# A nanobody against a BrnT family toxin

Our target is a BrnT family toxin from Alphaproteobacteria: MKIAFDPAKDASNIAKHGLSLGGFHGFDTDVVAIVDDRFDYGETRFQARGRINGIGYCVIYVETDEGVRVISVRRAHDKEMRRYE

Our starting binder is this nanobody: QVQLQESGGGLVQAGGSLRLSCAASGRTSRIFAIGWFRQAPGKEREFVAAIRWINGKTKYVDSVKGRFTISRDNSKNTVYLEMNSLKPEDTAVYYCGAKTLLLSFSMEPPRIDYWGQGTQVTVSS

The predicted pose of the binder on its target:
Amino acid sequence: MKIAFDPAKDASNIAKHGLSLGGFHGFDTDVVAIVDDRFDYGETRFQARGRINGIGYCVIYVETDEGVRVISVRRAHDKEMRRYE
Amino acid sequence: QVQLQESGGGLVQAGGSLRLSCAASGRTSRIFAIGWFRQAPGKEREFVAAIRWINGKTKYVDSVKGRFTISRDNSKNTVYLEMNSLKPEDTAVYYCGAKTLLLSFSMEPPRIDYWGQGTQVTVSS
């Protein structure tokens, strides 16, 4: 499986959230992925929440033939995480 | 679809060593992780070890730490389980399992998408 990202999205994610998309290699915990339908993106985007080393994250991604393409990564506070755990 | 084939099982004396292989074929490009599991008679299938495809991160059940090593061949779709210092309680059918969905390194049996057919490991005293 390949975890890909767009360099322009990576730069935007660093500016917005202080996190590089290239650092995401999966969650340690179980996750539930749901369709991100907040906008019409012209593609199906999934929203997944899980923990990495005990810290909660929300990741937006698209499925590809070789794996996924990551759109954004941000930290998710414990209050948000409890809604999905 | 993904097919998994285990090999390398057998009969070995306590304190001995075995190396299991898990060969993956078919649509392997979306494999996230491969793990080893075991099932002793009258018991549920339990996690033993797993390796994450992207960066080779591993994890082990406590009872095998320091004795078992999971690895993969970068040039092949093959995962190995090197088992050292074998004990009679390691006797089981060993299965490899592949996870190809969600980006989660949680290796619970219900979360595994594809299973091999198993290889018997018997450790005599």

We number sequentially along each chain, without an antibody numbering scheme. Every structure here is computed, and every verdict on binding is a prediction from a modelled interface, with nothing measured.

The site joins the target's N-terminal M1, its loop from F24 to V31, and strand residues I3, Y61 and V68, with D65 to one side. The binder's CDR1 pairs its backbone with M1. CDR2 meets target I3, H25 and D28, while CDR3 runs along target F27 to V31 and sets a leucine among the hydrophobic residues. Each design adds a mutation to the best binder so far, which we call the baseline.

## The CDR1 edge and the hydrophobic pocket

For S29->A, the model expects binding to hold. This CDR1 serine hydrogen-bonds to the backbones of target M1 and D65. Alanine loses the D65 bond but keeps the one to M1, which needs only main-chain atoms, and binder N55 picks up contact with target H25. The hydroxyl seems dispensable, and the baseline stays put.

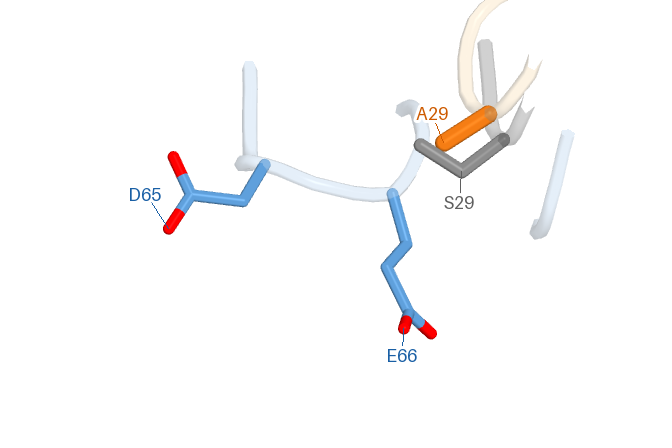
S29->A near target D65 and E66, with the old side chain gray, the new one orange and target residues blue. Here and below, any dashes link polar atoms that lie close in one sampled model; the description keeps to bonds found in a majority of the models.

The L103->I variant is predicted to bind worse. In CDR3, leucine rests against target M1, I3, F24, Y61 and V68, and its backbone bonds to target F27. Isoleucine keeps only M1 and Y61, its backbone bond moves to target V31, and the binder docks differently. The two are isomers, so shape is the likely issue.

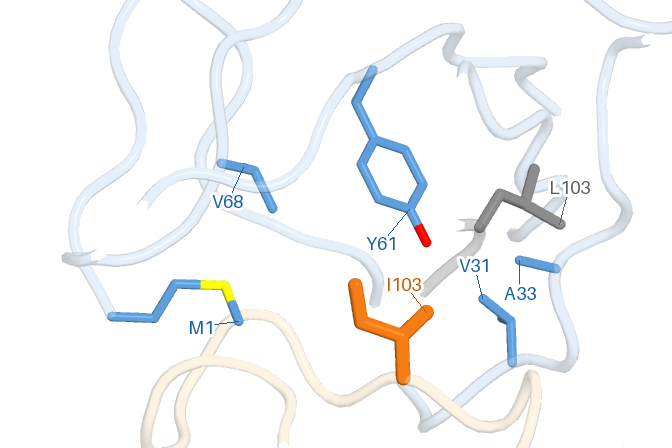
L103->I with target M1, V31, Y61 and V68, the old binder overlaid on the new pose.

If we engineer in L103->Y, the target is expected to find a much looser partner. The model cannot place this binder with confidence, so we have no new contacts to read. A large ring with a hydroxyl plausibly does not fit where leucine does.

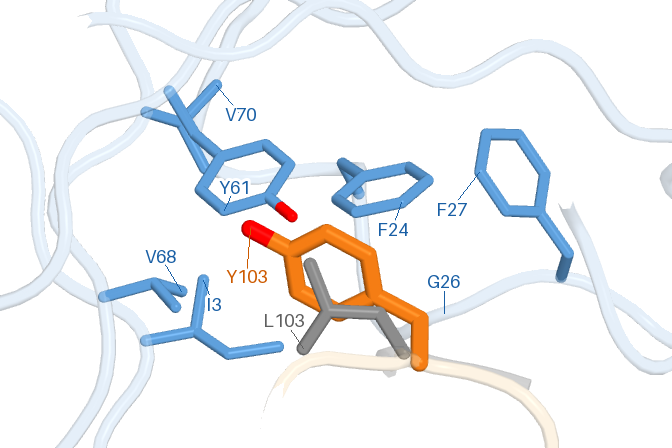
L103->Y with target I3, F24, F27, Y61 and V68.

## CDR2, the H25 loop and the neighboring pocket

For I54->T, predicted binding rises. Isoleucine, in CDR2, touches only target I3. Threonine keeps that contact, adds M1 and H25, and hydrogen-bonds to the H25 backbone. Nearby, binder R52 gains a salt bridge with target D28, and binder N55 settles against H25. A small branched side chain with a hydroxyl seems to suit this partly polar spot. This becomes the baseline.

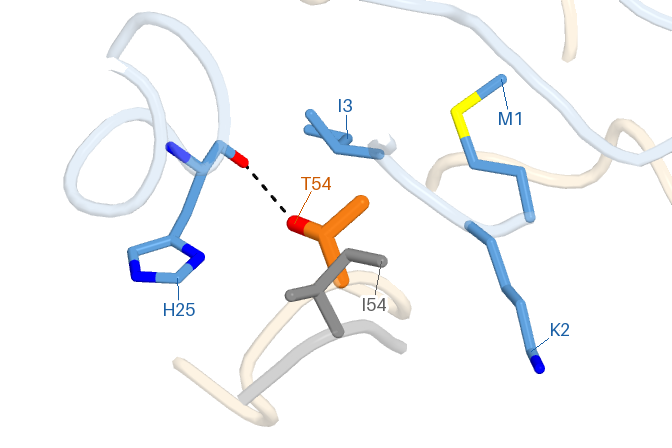
I54->T with target M1, K2, I3 and H25.

On that background, the L103->I variant is predicted to bind far worse. It gives up target F24, F27 and V68, and its backbone again pairs with target V31. The losses reach CDR2, where binder R52 lets go of H25 and T54 of M1. We keep leucine.

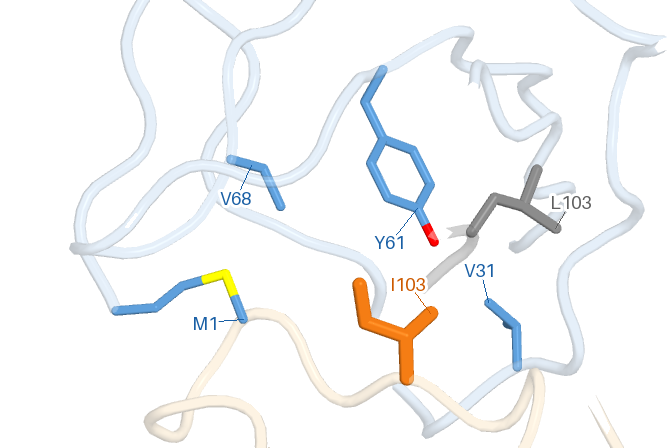
L103->I with target M1, V31, Y61 and V68, the old binder overlaid on the new pose.

Put in R52->G, and the modelled grip becomes much looser. This CDR2 arginine lies against target H25, bonds to its backbone and pairs with the charge of D28. Glycine makes no lasting contact. Binder T54 also loses I3 and H25, and small gains at target M1 and G26 evidently do not compensate.

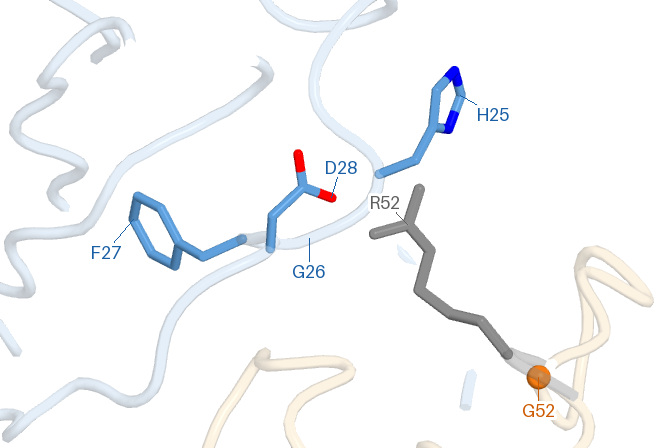
R52->G with target H25, G26, F27 and D28.

For N55->Y, the model expects binding to fall sharply. Both side chains touch target H25, so we look at the surroundings. Binder R52 loses its H25 packing and D28 salt bridge, and S29 its bond to target D65, although T54 and S104 gain hydrogen bonds. The larger side chain may disturb how CDR2 sits.

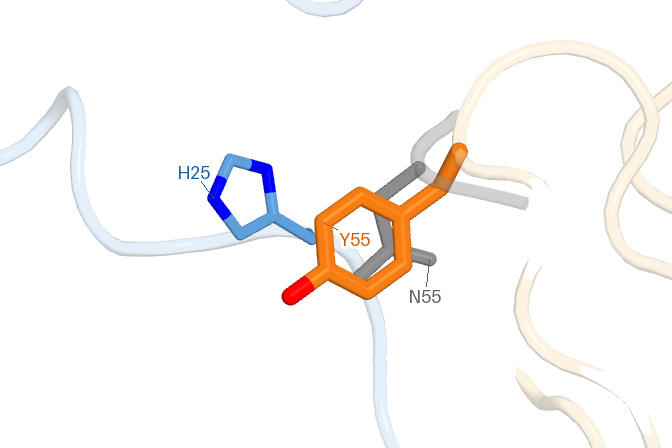
N55->Y beside target H25.

## Around the target's N-terminus

The F32->Q variant is predicted to bind far worse. In CDR1, the phenylalanine ring lies against target M1 and G26, where glycine leaves the backbone open to a flat partner. With flexible, polar glutamine, the model finds no reliable docking arrangement, which suggests that this packing matters.

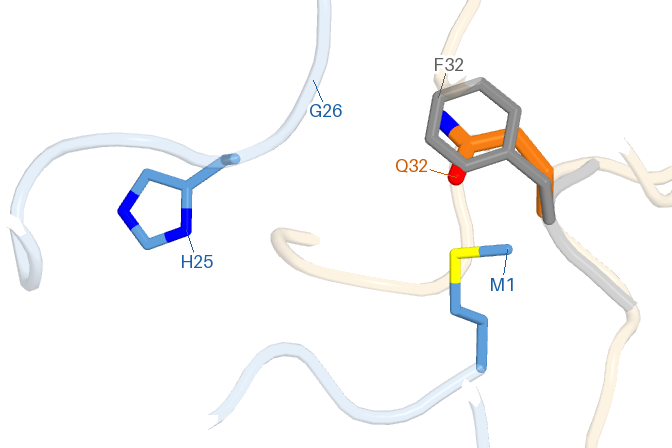
F32->Q with target M1, H25 and G26.

If we introduce W53->D, the target is expected to find a tighter partner. The bulky CDR2 tryptophan only grazes target M1, whereas aspartate hydrogen-bonds to its backbone. We seem to be trading an underused ring for a well-placed acceptor. The baseline now carries I54->T/W53->D.

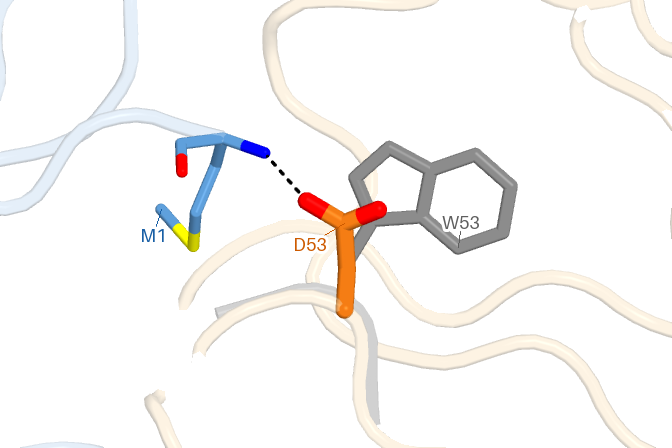
W53->D beside target M1.

For F32->Y, the model expects binding to fall. Tyrosine keeps the packing on target M1 and G26 and even adds a bond to the H25 backbone. But binder T54 loses its packing on M1 and H25, and binder S104 leaves target V31. The new hydrogen bond apparently costs more nearby than it brings.

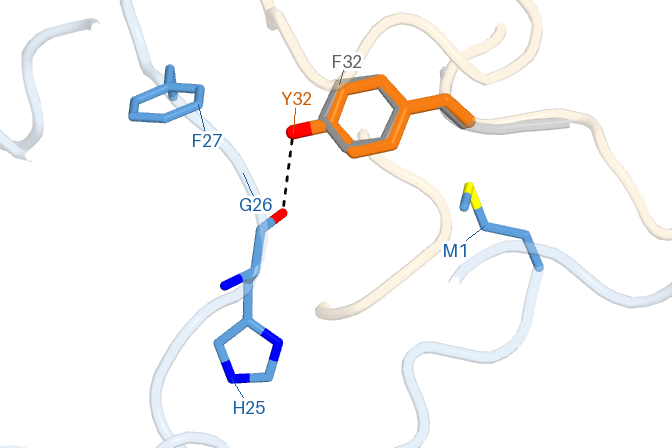
F32->Y with target M1, H25, G26 and F27.

The L103->V variant is predicted to bind far worse. Valine retains none of leucine's packing on target M1, F24, Y61 and V68. The pose changes, and the backbone bond shifts from target F27 to V31. Like isoleucine, valine branches right beside the backbone, and it has less reach.

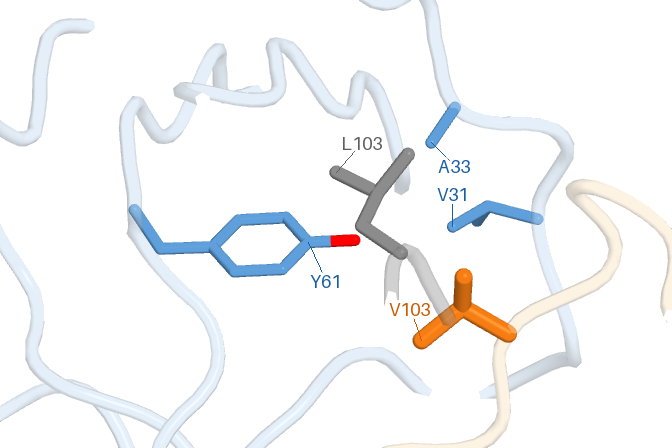
L103->V with target V31, A33 and Y61, the old binder overlaid on the new pose.

With F32->L, we get a much looser predicted partner. Leucine still touches target M1 but misses G26, and binder R30 loses its bond to target T64. Binder R52 and L103 gain contacts with target G26 and F27, yet hydrophobicity without the flat ring appears insufficient here.

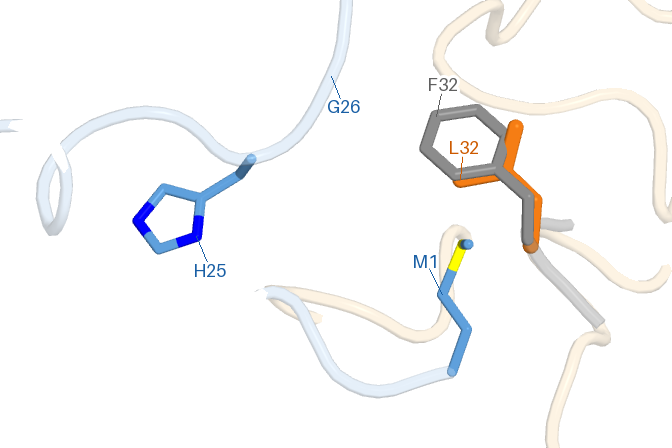
F32->L with target M1, H25 and G26.

## Along the target's acidic loops

For F105->Y, predicted binding drops steeply. This CDR3 residue pairs with target F27 through its backbone, and tyrosine does the same. Binder R52 loses its packing on target H25, but the contacts do not really explain so large an effect.

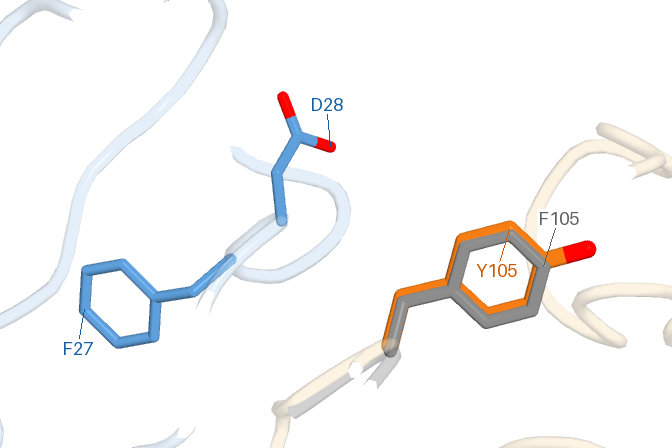
F105->Y with target F27 and D28.

The R30->Y variant is predicted to bind worse. This CDR1 arginine bonds to the backbones of target T64 and D65, lies against D65 and forms a salt bridge with it. Tyrosine keeps only the packing. That acidic turn seems to prefer a positive charge with several hydrogen-bond donors.

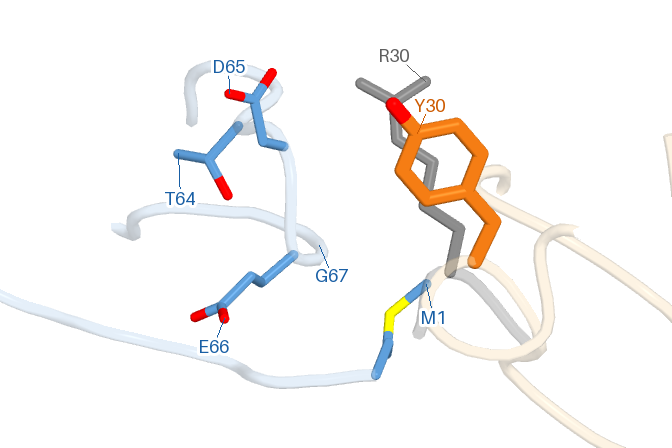
R30->Y with target M1, T64, D65, E66 and G67.

Engineer L103->I into the current baseline, and the expected grip is again much looser. Isoleucine touches target M1, V31 and Y61 but misses F24 and V68, and the binder shifts, pairing its backbone with V31 in place of F27. The two CDR2 mutations do not make this swap tolerable.

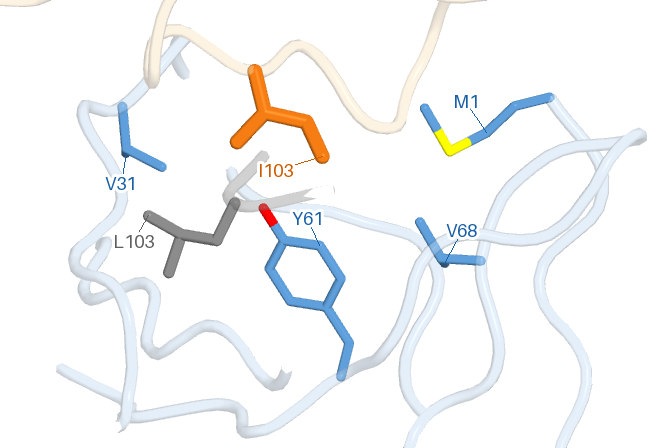
L103->I with target M1, V31, Y61 and V68, the old binder overlaid on the new pose.

For N55->L, the model expects a large fall in binding. Leucine still meets target H25, but binder R52 loses its packing there, as it does with tyrosine at 55. Binder I31 loses its backbone bond to target M1, and T54 its M1 packing. Small, polar asparagine may be what lets these neighbors sit properly.

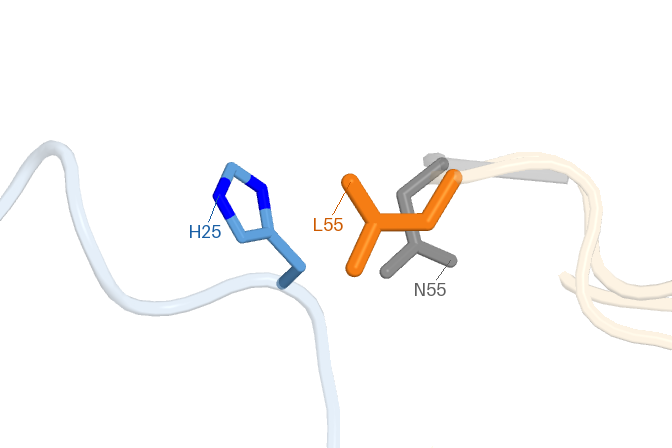
N55->L beside target H25.

The R52->I variant is predicted to bind far worse. Isoleucine holds neither target H25 nor D28. Binder T54 comes off H25 and F32 off G26, despite extra packing from CDR3. As with glycine, losing arginine's reach and charge seems to unsettle the whole patch.

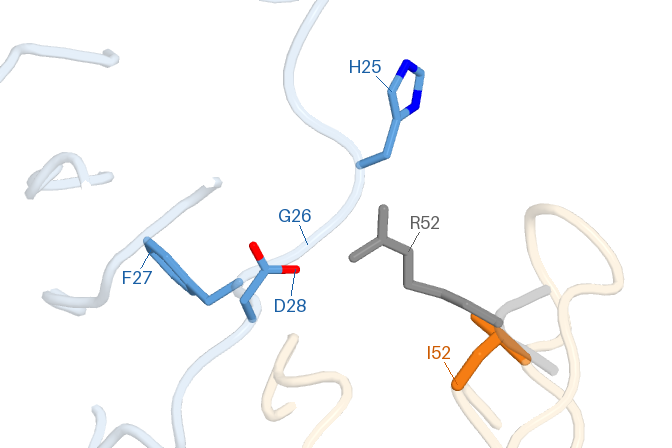
R52->I with target H25, G26, F27 and D28.

## The flanks of CDR3

If we build in L101->N, the target is expected to find a tighter partner. Leucine only brushes target M1, E63, G67 and V68, and asparagine only brushes E63. No new bond accounts for the gain, though a polar group may be more comfortable beside that glutamate. We carry this mutation into the baseline.

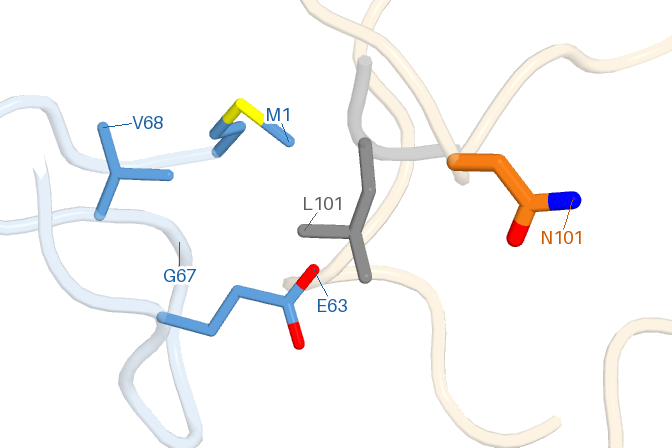
L101->N with target M1, E63, G67 and V68.

For S106->T, the model expects binding to hold. Both residues touch target D30 and hydrogen-bond to it, so the hydroxyl seems to do the same job. Threonine adds contact with target T29, and binder R52 bonds to the H25 backbone, without a clear net benefit. We keep serine.

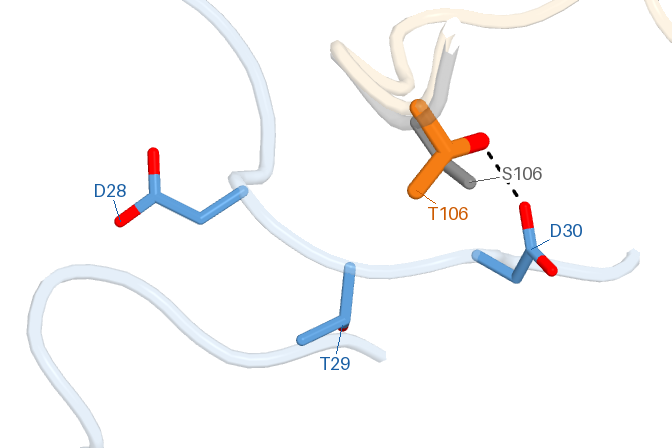
S106->T with target D28, T29 and D30.

## The whole interface

Our best design carries W53->D/I54->T/L101->N. Its interface is modelled with confidence, and it is predicted to bind far better than the starting nanobody.

Here is its sequence: QVQLQESGGGLVQAGGSLRLSCAASGRTSRIFAIGWFRQAPGKEREFVAAIRDTNGKTKYVDSVKGRFTISRDNSKNTVYLEMNSLKPEDTAVYYCGAKTNLLSFSMEPPRIDYWGQGTQVTVSS

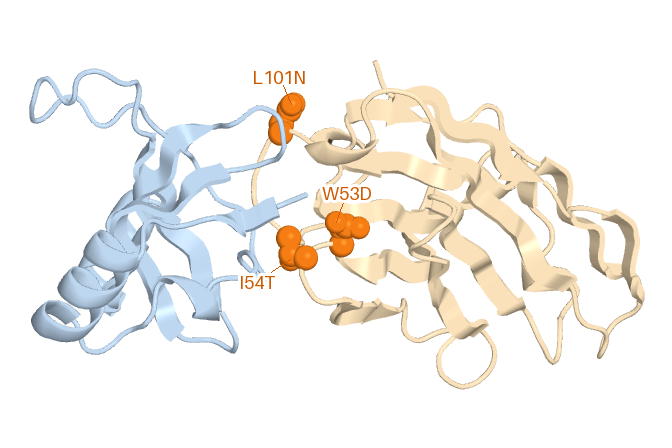
The final complex, with the target pale blue, the binder pale orange and side chains that differ from the start as orange spheres.

So what does this target want? The predictions favor two closely fitted hydrophobic residues. One is leucine at binder position 103, among target M1, F24, Y61 and V68, with its backbone paired to F27. The other is phenylalanine at 32, across target M1 and G26.

Around them, the predictions favor compact polar side chains: aspartate at 53 for the target's M1 backbone, threonine at 54 for H25, and asparagine at 55 and 101. They favor arginine at 52, facing target H25 and D28, and at 30, beside the turn from T64 to G67. Binder R27, K57 and R111 also form salt bridges, with target D65, D28 and D30 respectively, though we have not varied them. Serine or alanine serves at 29, and serine or threonine at 106.

The predictions argue against early branching or a large ring at 103, removing either of those two arginines, larger hydrophobic residues at 55, losing the ring at 32, and adding a hydroxyl to the rings at 32 or 105. Even a conservative swap needs to be judged by what happens to its neighbors' contacts as well as its own.